# Side-chain replacements in a minibinder against ribonuclease VapC

VapC is a bacterial ribonuclease, the toxin of VapBC toxin–antitoxin systems. The site considered here combines a largely nonpolar helical surface with neighbouring loops and several charged side chains.

Target sequence: MKITADTNVLVRALVQDDPDQASAASALLERAELVAIPLPVLCELVWVLRRMYRFSTCDCIGAIEALLASESVRTDRPAVRAGMQLMAAGGDFADGVIAYGGRQLGGQQLVTFDRDAARLLAAAGEPVLLL

Starting sequence of the 94-residue helical binder: SKELERKIYSLYEETQSKIDKVIASSTDKKARIDLKFIKVRVAVLVRIALEDDKKEVYRKRAKELKKQINSFDSKKLKRLFDLLLKEMNKRVNQ

This is the structural model for those sequences.
Amino acid sequence: MKITADTNVLVRALVQDDPDQASAASALLERAELVAIPLPVLCELVWVLRRMYRFSTCDCIGAIEALLASESVRTDRPAVRAGMQLMAAGGDFADGVIAYGGRQLGGQQLVTFDRDAARLLAAAGEPVLLL
Amino acid sequence: SKELERKIYSLYEETQSKIDKVIASSTDKKARIDLKFIKVRVAVLVRIALEDDKKEVYRKRAKELKKQINSFDSKKLKRLFDLLLKEMNKRVNQ
């Protein structure tokens, strides 16, 4: 069985705040041959964990690492590492994912209005232009 | 709430460290993945225990997490988590 996990399935498996849904989500993740986790799902997951469950940066990194520990999980692992690296530096997971993804599409620098994102991305060696 | 919170965080850190050691010594891929998830759930449980309005969520999760930890063959991990639960229960029941 080859599945795509949505954000709520991952939340149930990680947080287990609803025992029945948590059991169903965990069982599915264990028996699936392939679990696809698209980058938008991981960006939303980090946002939900921080906002709704008050996860720290370390908690979010740990959650992503727990999900990616299974070889059955398919995602853009280099993009995820870029997101975690920026988050560990005090930035936003999604900004690291966006900067990496833009470069893979042929973008030569990220253009943004966000002063904090621009500063952290530049410090990480990303070509960035603050407007 | 300094002394109780300090004791909770100290036991939390010891528990996380012991989980890491069990992961490192395990040759069972499934057990390693399960323990990585358990680390996240212990972190979540500690945060819920420190929130005043989540007693029922805390109790349900504590019960389930204890079952998950007890399924592993590590007496020290079980003991550390039981000590952590004891201190968190004090905080929740205040």

All structures and changes in binding described here are computed by a model that evaluates predicted complexes; none is measured. Each design makes one replacement in the incumbent, the best design so far, and a replacement is carried forward only where stated.

## The binding face of helix 2

Design 1 carries p.Ile48Phe in binder helix 2, where isoleucine makes no consistent contact with the target. The replacement is predicted to strengthen binding, and this design becomes the incumbent. Phe48 rests against target Asp17, probably because the ring reaches a loop that the shorter side chain cannot.

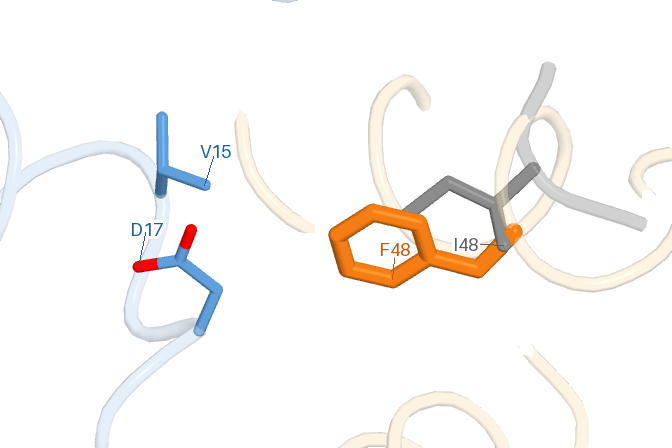
The p.Ile48Phe site with target Val15 and Asp17, showing the old side chain in gray, the new one in orange and target residues in blue. Only one of the repeated predictions is pictured each time, with dashes for its possible hydrogen bonds; the text counts only contacts that most of the models share.

Design 2 introduces p.Arg41Glu. Binder Arg41 lies against target Gln16 and hydrogen-bonds to it and to the backbone of target Ala13. The design is inferior by the score. Glu41 only grazes target Leu14 and Gln16, and binder Ile33 loses contact with target Ser70. Glutamate presumably lacks the reach and hydrogen-bond donors to substitute for arginine.

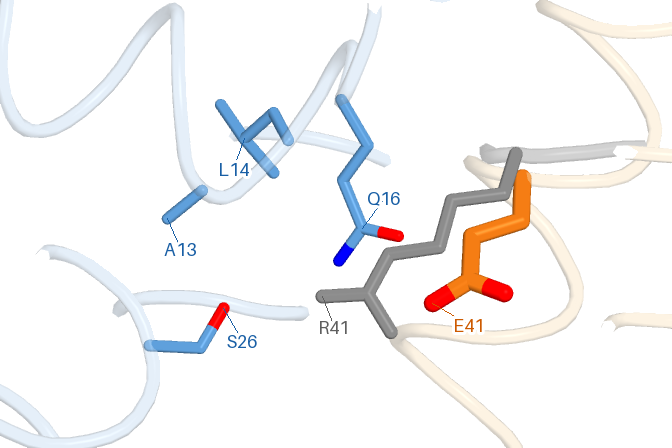
Replacement p.Arg41Glu beside target Ala13, Leu14, Gln16 and Ser26.

In design 3, p.Arg47His replaces an arginine that forms a salt bridge with target Asp59 and a hydrogen bond to the backbone of target Arg54. Predicted binding is essentially unchanged. His47 leans on target Tyr53 instead, and binder Asp34 no longer sits near the like-charged target Glu30. The arginine's polar contacts appear dispensable, or are offset by these changes.

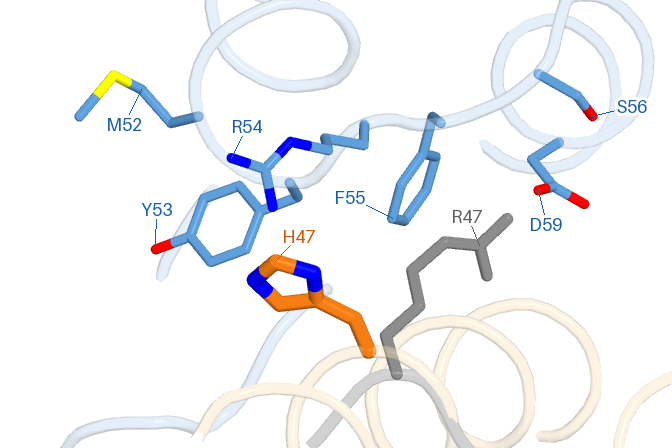
Replacement p.Arg47His with target Tyr53, Arg54 and Asp59.

Design 4, p.Val40Tyr, alters a valine nestled among target Leu14, Phe55 and Ala63. It is expected to be a much weaker binder. The model cannot place Tyr40 reliably, so its contacts are unknown; plausibly, the large phenolic side chain does not fit this nonpolar pocket.

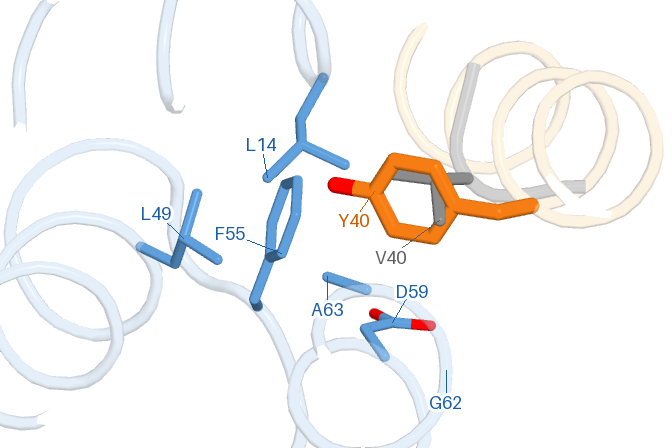
Replacement p.Val40Tyr among target Leu14, Phe55, Asp59 and Ala63.

Design 5 applies p.Arg41Val to the arginine that engages target Ala13 and Gln16. A large reduction in affinity is expected, and no dependable geometry emerges for Val41. Since both acidic and neutral replacements fare poorly, the likely cause is loss of the long arginine side chain, perhaps compounded here by valine's low helix propensity.

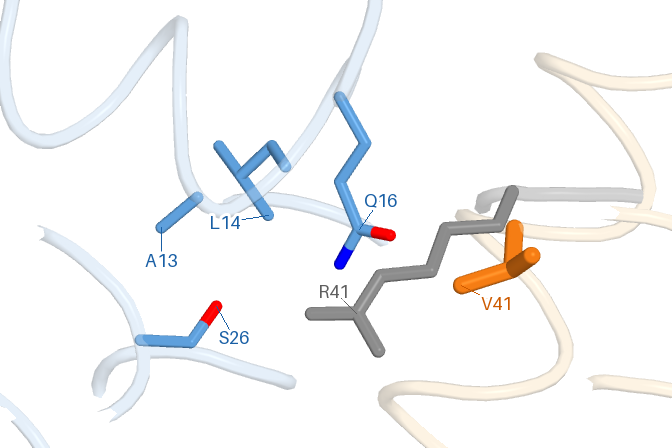
Replacement p.Arg41Val near target Ala13, Leu14 and Gln16.

In design 6, p.Val40Ala changes the residue contacting target Leu14, Phe55 and Ala63. It is predicted to weaken binding greatly, and the placement of Ala40 is uncertain. Together with the tyrosine result, this suggests a narrow size requirement, with valine filling a pocket that alanine leaves partly empty.

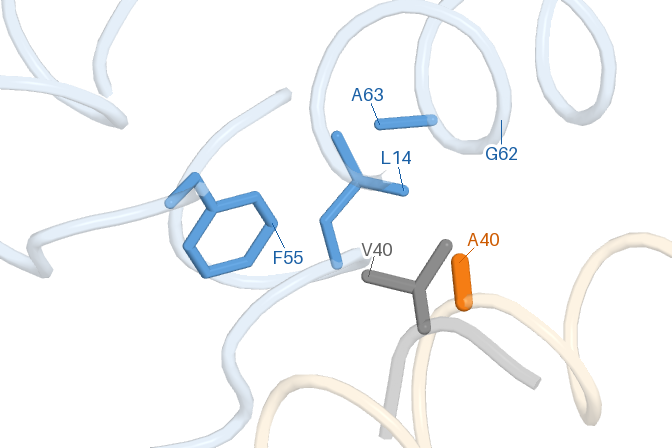
Replacement p.Val40Ala with target Leu14, Phe55, Gly62 and Ala63.

Design 7 carries p.Arg47Pro, at the arginine bonded to target Asp59 and the Arg54 backbone. The replacement is expected to hurt binding. Pro47 only brushes target Tyr53, although binder Glu51 gains a salt bridge with target Arg54 and binder Asp34 again separates from target Glu30. Because histidine is tolerated, the penalty probably comes from proline, which lacks the amide hydrogen needed for regular helical bonding.

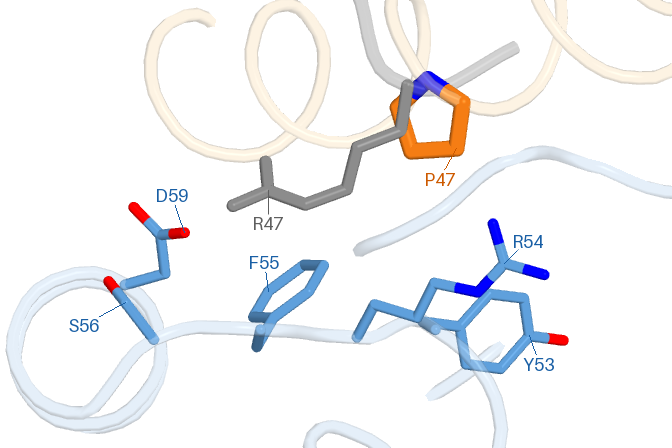
Replacement p.Arg47Pro beside target Tyr53, Arg54 and Asp59.

## The rim of the interface

Design 8 introduces p.Glu51Gln in the loop after helix 2, where the incumbent's glutamate makes marginal contact with target Arg54. The two designs are comparable by the score. Gln51 has no persistent partner on the target, suggesting that this peripheral charge contributes little.

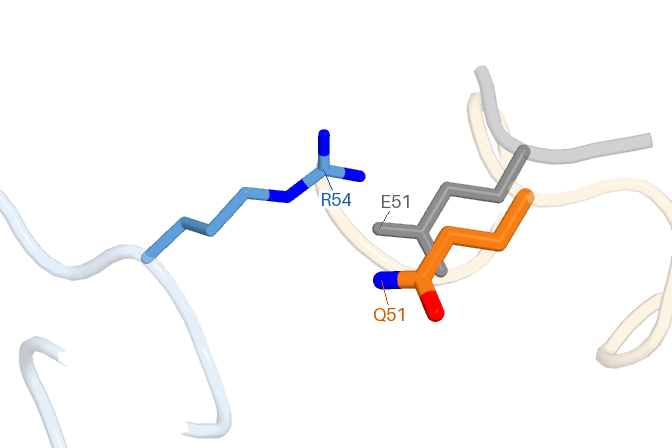
Replacement p.Glu51Gln and target Arg54.

In design 9, p.Phe48Tyr adds a hydroxyl to the ring that rests on target Asp17. Expected affinity stays about the same. Tyr48 lightly touches target Val15, Asp17 and Tyr53. Either aromatic ring seems to serve here, with no evident benefit from the hydroxyl.

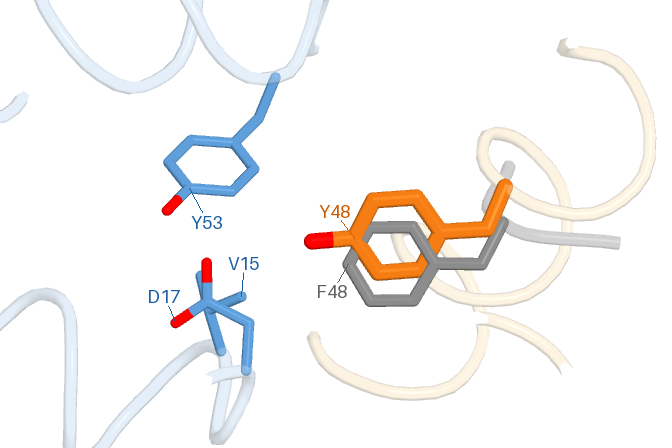
Replacement p.Phe48Tyr with target Val15, Asp17 and Tyr53.

Design 10, p.Arg61Glu, lies in binder helix 3, where arginine contacts target Gln16 and hydrogen-bonds to its backbone and side chain. It is predicted to leave binding much as it is. Glu61 skims target Gln16, binder Arg41 loses its hydrogen bonds to the target, and binder Asp34 is no longer close to target Glu30. Relief of that repulsion may compensate, or Arg41 may matter more for its packing than for its hydrogen bonds.

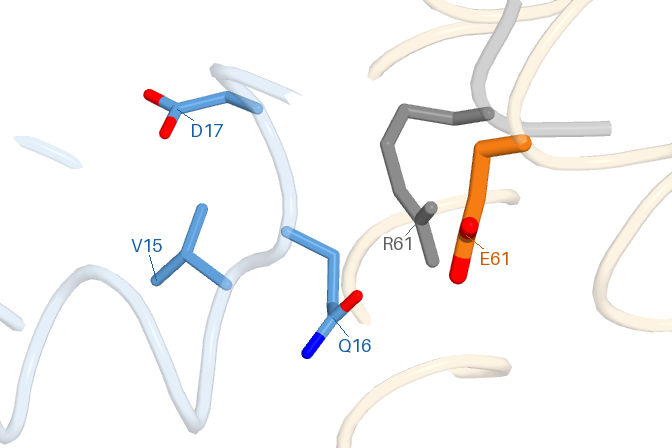
Replacement p.Arg61Glu facing target Val15, Gln16 and Asp17.

Design 11 places p.Tyr12Asn in binder helix 1, where tyrosine just reaches target Asp59. It is expected neither to help nor to hurt. Asn12 makes no lasting target contact. Binder Val44 and Phe48 lose their packing against target Val15 and Asp17, respectively, while binder Glu51 gains a salt bridge with target Arg54. These shifts may balance, and the tyrosine itself appears to add little.

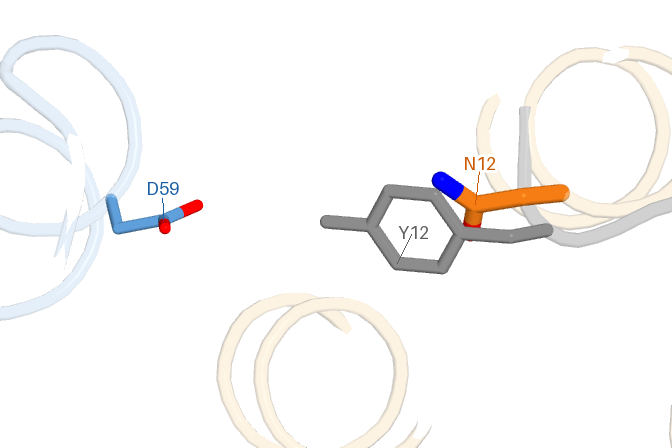
Replacement p.Tyr12Asn and target Asp59.

## The centre and near end of helix 2

In design 12, p.Val44Tyr replaces a valine seated against target Val15 and Phe55. The result is expected to be a weaker binder. Tyr44 keeps both partners and adds target Tyr53, so lost contacts do not explain the outcome. Its bulk may prevent the helix from settling closely onto the target.

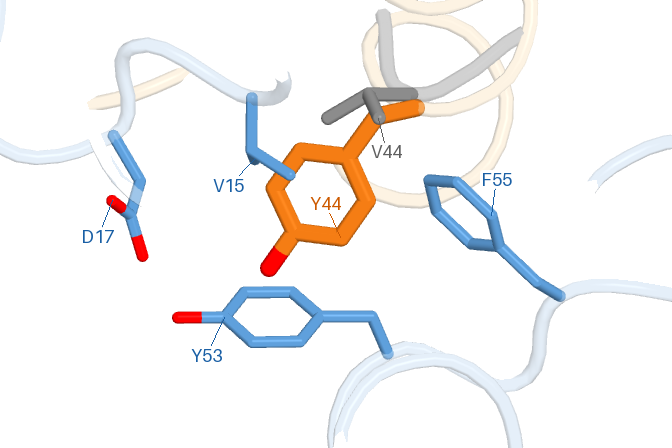
Replacement p.Val44Tyr among target Val15, Asp17, Tyr53 and Phe55.

Design 13 carries p.Lys29Asn near the start of helix 2, where lysine forms a salt bridge with target Glu71. By the score, it is level with the incumbent. Asn29 finds no regular target partner. The bridge is probably worth little, as is common for ion pairs exposed to water.

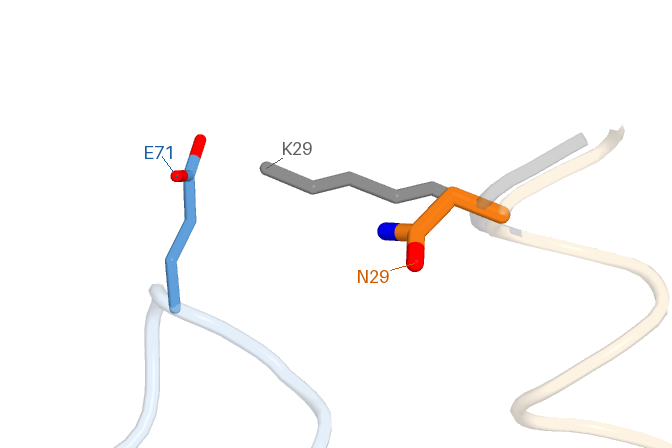
Replacement p.Lys29Asn and target Glu71.

Design 14 applies p.Val44Ala to the valine contacting target Val15 and Phe55. It is far superior by the score and becomes the incumbent, retaining Phe48. Ala44 keeps both contacts, while binder Ala43 now meets target Phe55 and Asp59, and binder Phe48 reaches target Tyr53. The smaller, helix-favoring side chain probably lets helix 2 sit closer, which also fits the penalty for tyrosine.

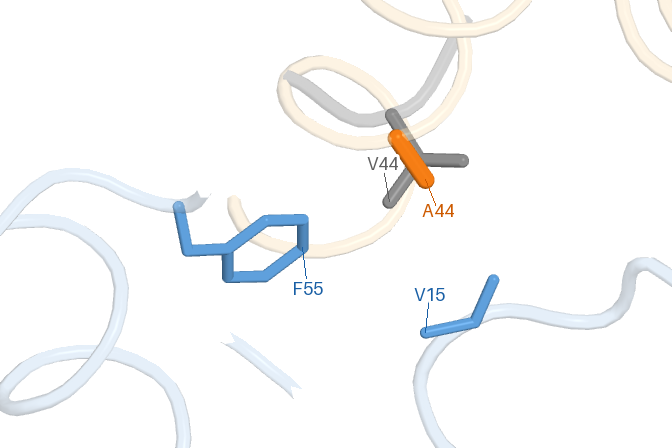
Replacement p.Val44Ala against target Val15 and Phe55.

## Polar positions flanking the centre

Design 15 introduces p.Tyr12Lys; in the current incumbent, this tyrosine hydrogen-bonds to target Asp59. The replacement is expected to enhance affinity and joins Ala44 and Phe48 in a new incumbent. Lys12 forms a salt bridge with target Asp59, and the binder's own Gln16 gains a hydrogen bond to the same residue. Target Tyr53 now contacts binder Arg47 in place of Phe48. Charge complementarity is the likely benefit, consistent with neutral asparagine offering none, although that comparison involves an earlier incumbent.

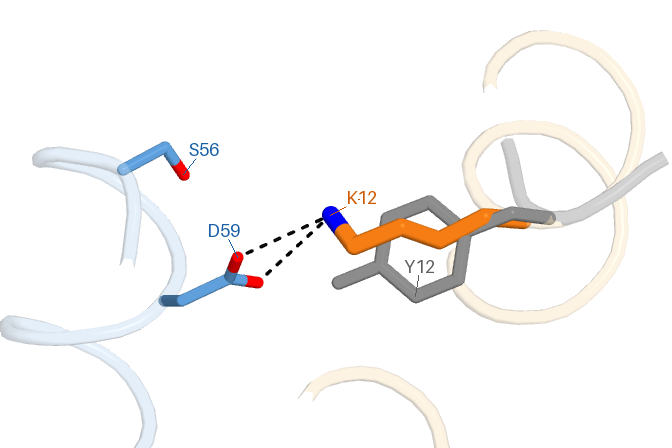
Replacement p.Tyr12Lys with target Ser56 and Asp59.

In design 16, p.Arg61Gln alters an arginine that now simply lies against target Gln16. No appreciable change in affinity is predicted. Gln61 preserves that contact and hydrogen-bonds to the same residue's backbone, while binder Arg41 loses its hydrogen bonds to target Ala13 and Gln16. As with glutamate at this position, the target loop seems to accept alternative polar arrangements.

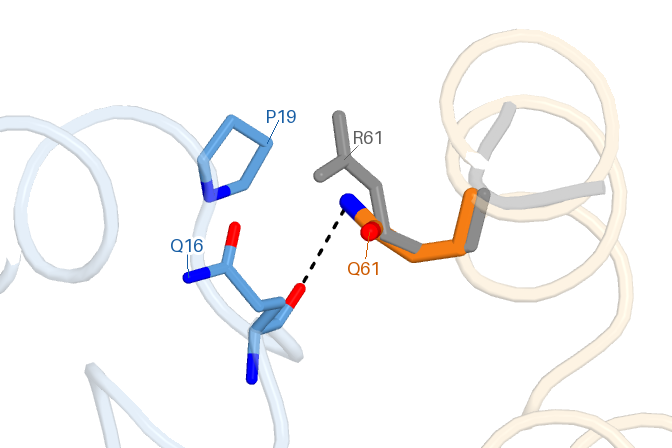
Replacement p.Arg61Gln beside target Gln16 and Pro19.

Design 17, p.Arg47Glu, reverses the charge of a residue that now contacts target Tyr53 and the like-charged Arg54. It is expected to bind about as well as the incumbent. Glu47 lies against target Arg54, forming a salt bridge and a backbone hydrogen bond. Binder Arg41 also gains a hydrogen bond to the backbone of target Leu14, and binder Phe48 and Glu51 gain packing against target Tyr53 and Arg54, respectively. These added contacts leave the neutral outcome unexplained.

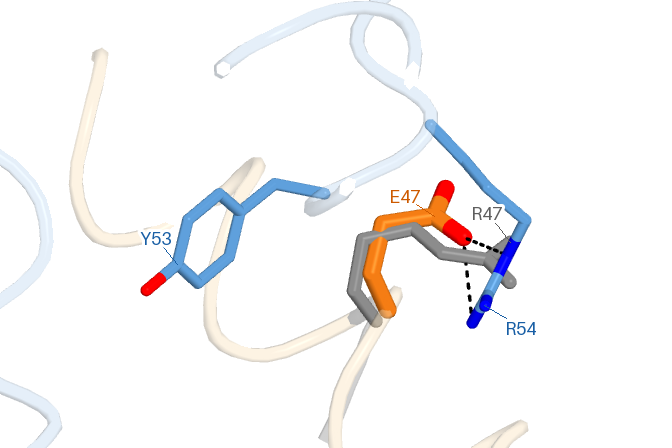
Replacement p.Arg47Glu with target Tyr53 and Arg54.

## The interface as a whole

The best design overall is design 15, which combines p.Tyr12Lys, p.Val44Ala and p.Ile48Phe. It is far superior to the starting design by the score, and its interface is predicted with confidence.

Final sequence: SKELERKIYSLKEETQSKIDKVIASSTDKKARIDLKFIKVRVAALVRFALEDDKKEVYRKRAKELKKQINSFDSKKLKRLFDLLLKEMNKRVNQ

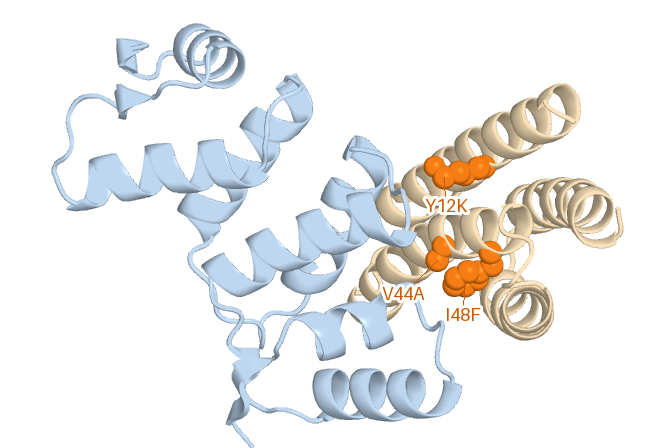
The final complex, with the target in pale blue, the binder in pale orange and side chains that differ from the start as orange spheres.

The predictions favor a binder whose helix 2 fits closely over target Leu14, Val15, Phe55 and Ala63. Along that helix they prefer a medium-sized nonpolar valine at position 40, a long arginine at 41 reaching target Ala13 and Gln16, a small alanine at 44, and an aromatic ring at 48 near target Val15 and Asp17. In helix 1, they favor a positively charged lysine at 12 opposite target Asp59. Binder Ile33, Lys36 and Phe37 extend the packing over target Ala66, Leu67 and Ala69, but their importance is untested.

Binder positions 29, 51 and 61 tolerate the polar replacements examined, as does 47, so an extra salt bridge or hydrogen bond does not by itself imply stronger predicted binding. The choices to avoid are a much larger or smaller residue at 40, a shorter or acidic one at 41, bulk at 44, and proline within the helix at 47.